# Shaping a minibinder for a Bacteroidales integrase

The target is a site-specific integrase from Bacteroidales, or possibly one domain of it. The site is a mostly helical surface where hydrophobic side chains lie among charged and polar ones.

Target sequence: MNNELKVSFYIKREKSVTNACGIYPVIGKIIVGGTLAQFSSKLKVDERLWDVKSGRATGKSRQAVELNRAINRINLAIHASYKDILKRTGKVTAVEVKNAFQGVATAQTTVIALFEEMMRDFKARTGIDRAESTYKQYEVLHDQLKDFLKIQYHASDIPFTELDLPFIESLDFYFRVRRKMKARTVKSRLVLFNKVVLLG

Starting minibinder, 75 residues: SEAERIARSFIKDLKNYDDPMGAVQVFIAKMLFSPEIGRTYELGKEVVSKSDKFSEKEKKEVKRMLLEAIRKKLQ

In the starting design, binder helix 2 lies against target residues including L165, I168, L190 and V197, with further contacts from helix 1, the loop after it and helix 4. Each mutant makes one change to the best design so far. Every structure and effect on binding here comes from computation, not experiment.

## 1. I6Q

Binder I6, in helix 1, rests against target L165. Can polar glutamine take its place?

Result: The mutant ranks lower. Its placement on the target is uncertain, possibly because L165 loses a hydrophobic partner.

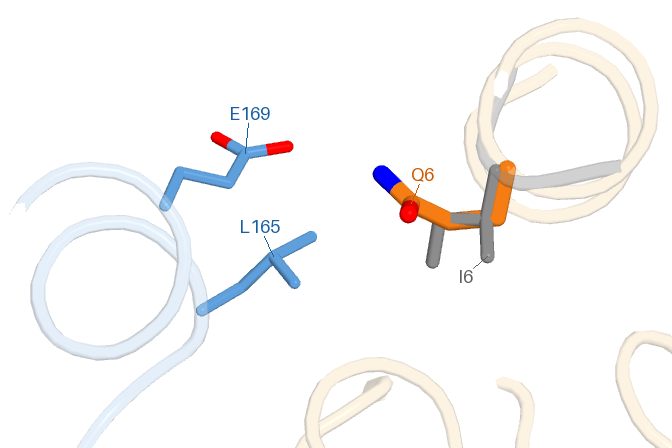
I6Q overlaid on the earlier pose, with the old side chain gray, the new one orange, and target L165 and E169 blue. Throughout, dashed lines are the polar contacts of just the one model drawn; some don't hold up in repeat predictions, and the text doesn't count them.

## 2. V26L

In helix 2, binder V26 touches target L190. What does the longer leucine do?

Result: A large predicted gain, and V26L is carried forward. L26 reaches target D172 as well as L190, probably filling the space better. The pose also shifts: binder Y17 gains a hydrogen bond to D172, while binder D13 loses its salt bridge to target R176.

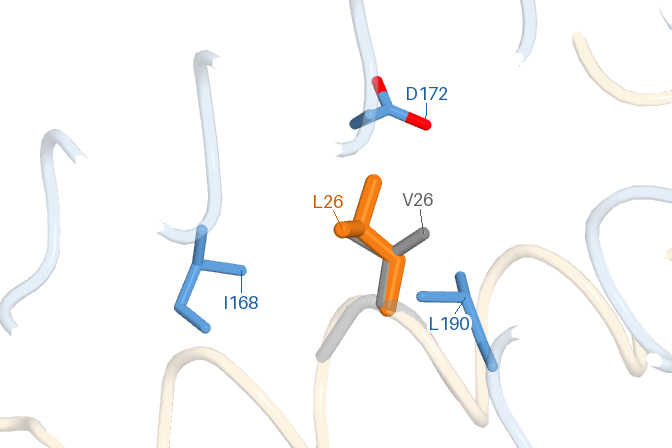
V26L near target I168, D172 and L190, with the old binder overlaid on the new pose.

## 3. A69L

Binder A69, in helix 4, only grazes target L198. Would a larger hydrophobic side chain help?

Result: It scores below the best design so far. Leucine still hardly reaches L198. Some packing appears elsewhere and binder R5 loses its salt bridge to target E169, but no single cause is clear.

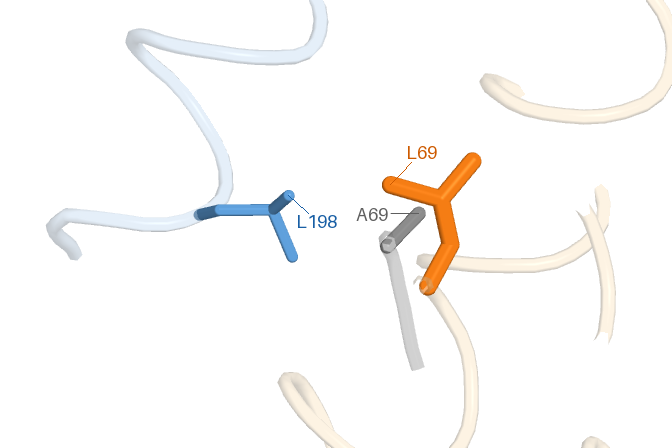
A69L beside target L198.

## 4. Q25D

Binder Q25, in helix 2, lies against target L190 and V191 and hydrogen-bonds to N194. How does the shorter, negative aspartate compare?

Result: It ranks far worse, with no reliable bound arrangement. A charge beside two hydrophobic residues is probably costly.

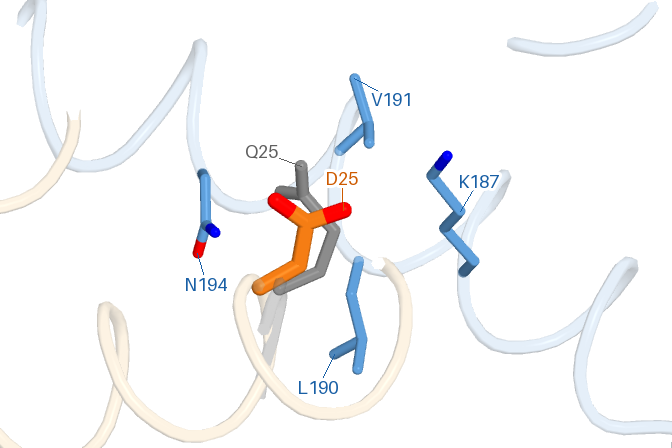
Q25D with target K187, L190, V191 and N194.

## 5. F33K

Binder F33, in helix 2, covers target L163, D164, L165, I168 and V197. Does lysine suit this patch, with acidic D164 nearby?

Result: The predicted loss is large, and the binder's position becomes uncertain. The patch is mostly hydrophobic, so burying a charge likely outweighs any attraction to D164.

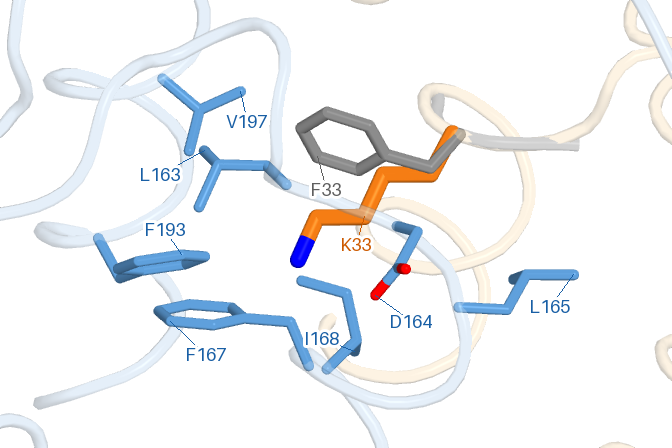
F33K overlaid on the earlier pose, near target L163, D164, L165, I168 and V197.

## 6. I37M

Binder I37, in helix 3, makes no consistent contact with the target. Does methionine there matter?

Result: The mutant comes out behind in the prediction. M37 finds no steady partner either, and binder E2 gains contact with target L165, so the contacts leave the drop unexplained.

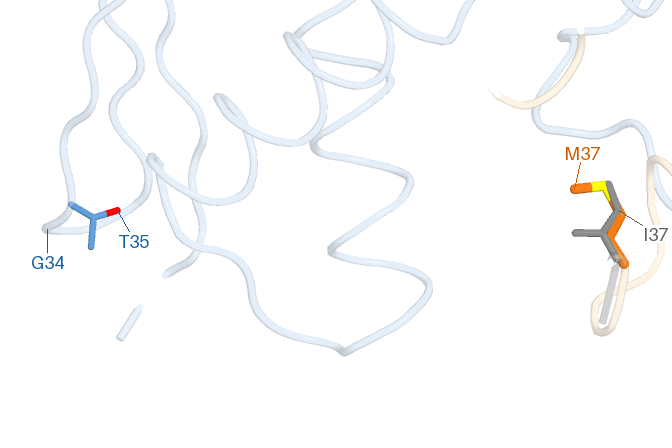
I37M with target G34 and T35.

## 7. D18E

Binder D18, in the loop after helix 1, brushes target A183. What if the same charge sits on a longer side chain?

Result: The ranking is essentially unchanged, and D18 stays. Glutamate also just skims A183, suggesting that neither side chain adds much.

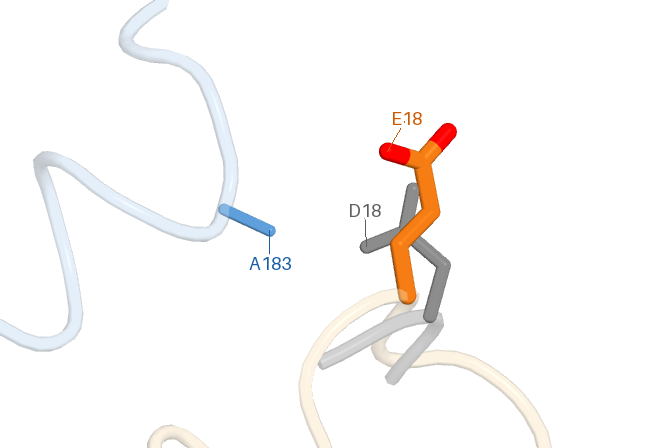
D18E beside target A183.

## 8. F33H

Binder F33 spreads its ring over the target patch around L163, I168 and V197. Can histidine's smaller, polar ring stand in?

Result: It scores far below phenylalanine and yields no dependable pose. Hydrophobic character seems to matter more here than having a ring.

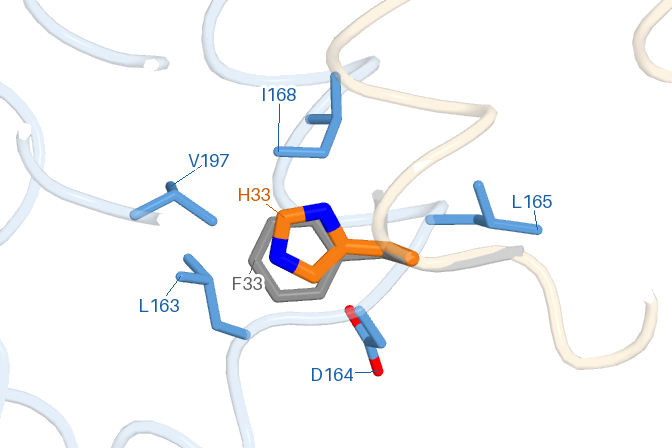
F33H with target L163, D164, L165, I168 and V197.

## 9. G22E

Binder G22, in helix 2, has only glancing contact with target K187 and L190. What happens with a glutamate near that lysine?

Result: The mutant ranks far lower. E22 forms a salt bridge with target R176 and touches A183, V186 and K187, but also sits near negative D172. The pose shifts, and binder Y17 loses its hydrogen bond to D172. Repulsion and crowding plausibly outweigh the added contacts.

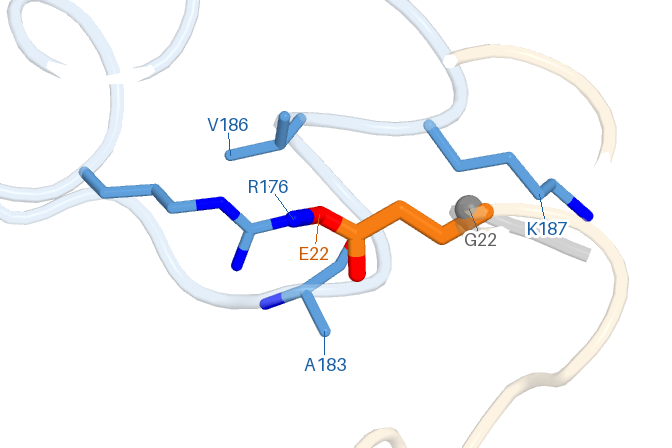
G22E with target R176, A183, V186 and K187.

## 10. A29R

Binder A29, in helix 2, sits against target I168. How does a long, positive arginine fare?

Result: A large predicted loss, with no trustworthy placement. Arginine is probably too bulky and too polar for this spot.

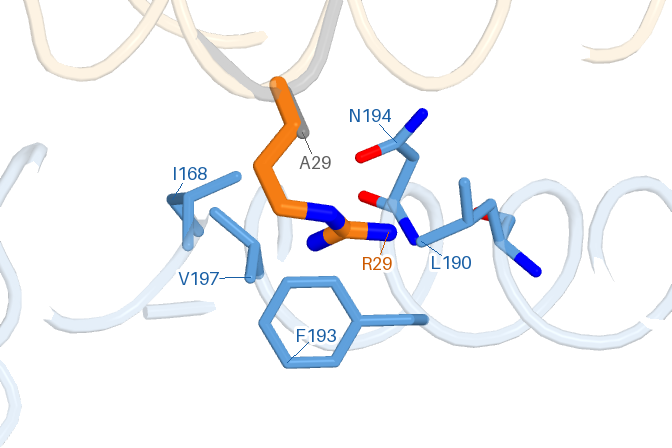
A29R overlaid on the earlier pose, near target I168, L190, F193, N194 and V197.

## 11. F33R

Binder F33 touches target D164 along with four hydrophobic residues. Can arginine, with its flat, charged tip, serve instead?

Result: It comes out far behind, and the prediction leaves the pose unresolved. As with lysine, the likely problem is charge against a greasy surface.

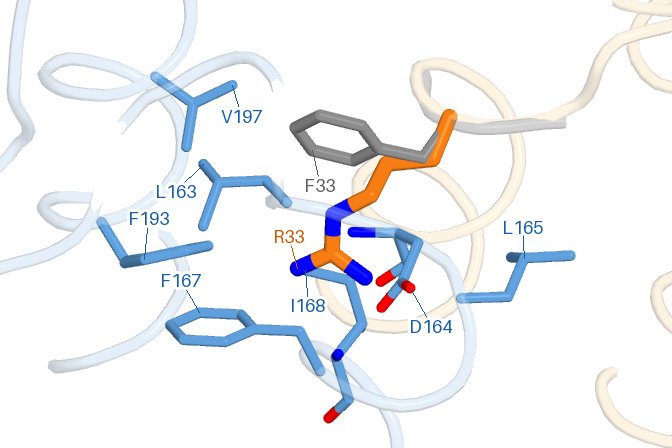
F33R overlaid on the earlier pose, near target L163, D164, L165, I168 and V197.

## 12. F33I

Binder F33 meets target L163, D164, L165, I168 and V197 with an aromatic side chain. What about smaller, branched isoleucine?

Result: This mutant ranks far higher, so F33I joins V26L. I33 keeps L163, D164 and L165 and trades the other two for L198. Binder K30 gains contact with target I168 and a salt bridge to E169, while binder L26 leaves target L190 and binder K72 leaves target L198. A compact hydrophobic side chain may let helix 2 settle better.

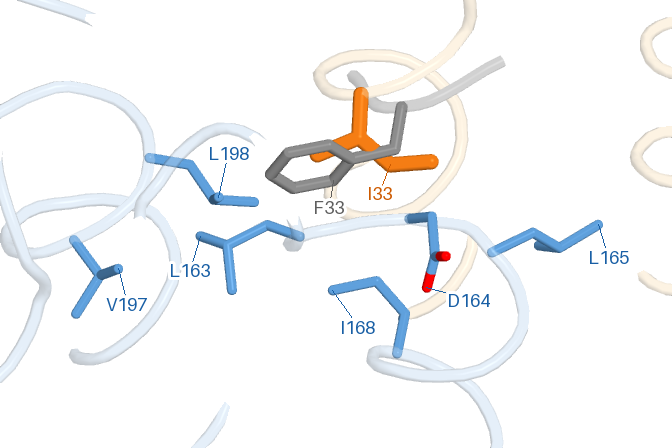
F33I with target L163, D164, L165, I168, V197 and L198.

## 13. K72L

Binder K72, in helix 4, now leans on target L199. What does swapping it for leucine do?

Result: It scores above the best design so far, and K72L is kept. L72 rests on target L198, plausibly a better match than lysine against leucine. Along helix 2, binder L26 regains target L190 and binder A29 meets target F193, though binder I33 loses target L165 and L198.

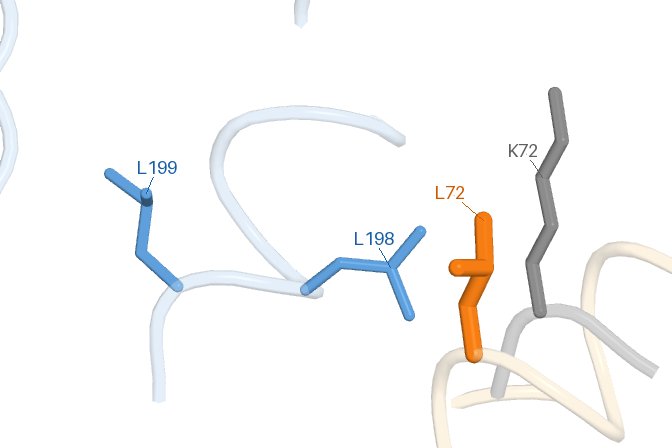
K72L with target L198 and L199.

## 14. D19Y

Binder D19, in the loop, lightly touches target A183, R184 and K187. Is a large tyrosine useful here?

Result: The mutant ranks far worse, and its pose is in doubt. Aspartate may complement the nearby positive charges or support the loop's shape, but its faint contacts cannot settle which.

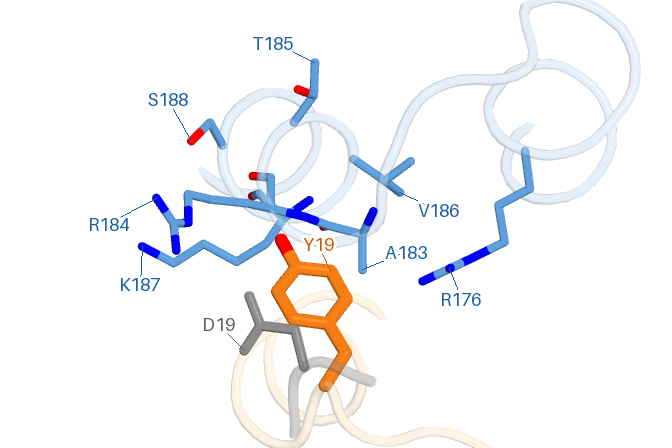
D19Y overlaid on the earlier pose, near target R176 and A183 through S188.

## 15. Q25R

Binder Q25 still contacts target L190 and V191 and hydrogen-bonds to N194. Does a long, positive side chain work?

Result: The prediction shows a large loss. R25 keeps the packing and the backbone hydrogen bond but loses the side-chain bond to N194, as binder I28 and A29 also lose interactions with that residue. Its charge may be unwelcome beside L190 and V191.

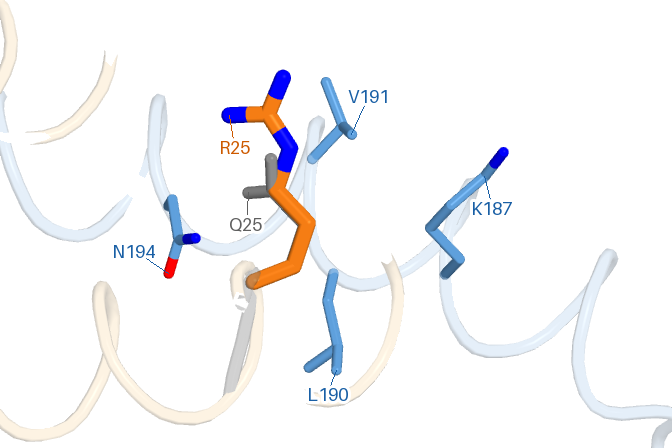
Q25R near target K187, L190, V191 and N194, with the old binder overlaid on the new pose.

## 16. L32Q

Binder L32, in helix 2, lies across target N194, V197 and L198. What if it becomes polar glutamine?

Result: The two rank about level, and L32 stays. Q32 retains only V197, and binder I33 loses target I168. Perhaps this position is exposed enough to accept a polar group.

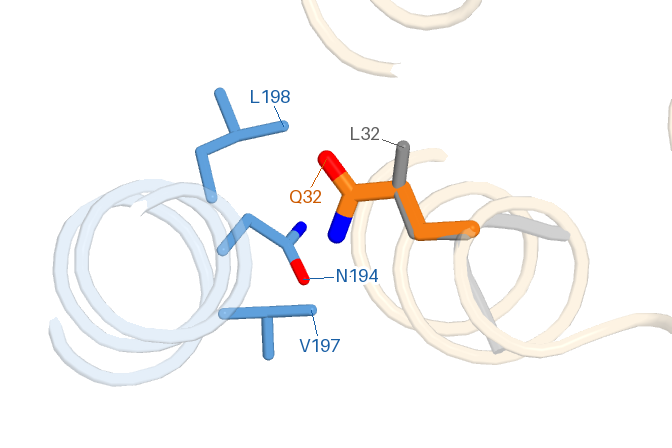
L32Q with target N194, V197 and L198.

## 17. Q25Y

Binder Q25 combines contact with target L190 and V191 with hydrogen bonds to N194. How does aromatic tyrosine compare?

Result: It scores about the same, so Q25 remains. Y25 lies against target K187 and V191 and keeps the backbone hydrogen bond. It loses the same N194 interactions as arginine, which points to charge as the likelier problem for both arginine and aspartate.

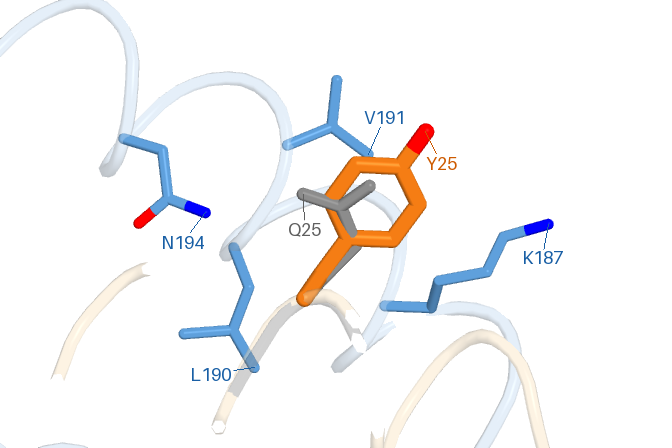
Q25Y near target K187, L190, V191 and N194, with the old binder overlaid on the new pose.

## The final design

The best design overall carries V26L, F33I and K72L. It ranks far above the start, and its interface is predicted with confidence.

Final sequence: SEAERIARSFIKDLKNYDDPMGAVQLFIAKMLISPEIGRTYELGKEVVSKSDKFSEKEKKEVKRMLLEAIRLKLQ

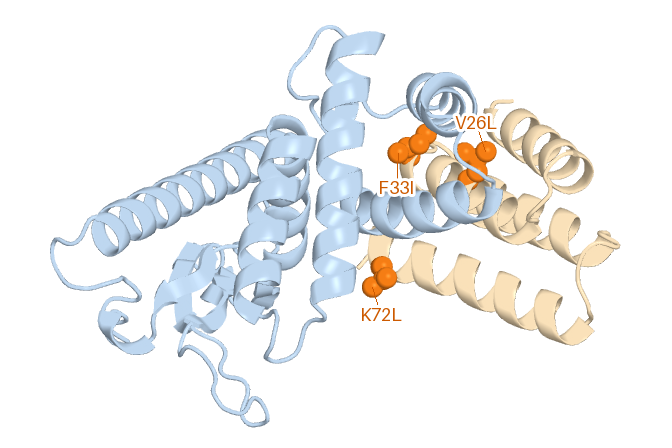
The final complex, with the target pale blue, the binder pale orange and the changed side chains as orange spheres.

## What this target wants

The predictions favor a largely hydrophobic face on binder helix 2: leucine at 26 against target L190 and D172, alanine at 29 against I168 and F193, and isoleucine at 33 against L163, D164 and I168. Binder I6 and L72 extend that face onto target L165 and L198, respectively.

Polar contacts accompany this core in the model, pairing binder Y17 with target D172 and binder K30 with target E169. Binder position 25 does best uncharged, as glutamine or tyrosine, while 32 tolerates glutamine and 18 accepts either acid.

The predictions disfavor polar or charged side chains at binder positions 6 and 33, either charge at 25, long charged replacements for the small G22 and A29, and tyrosine in place of D19. Hydrophobic changes that make little or no target contact, as at 37 and 69, also rank lower.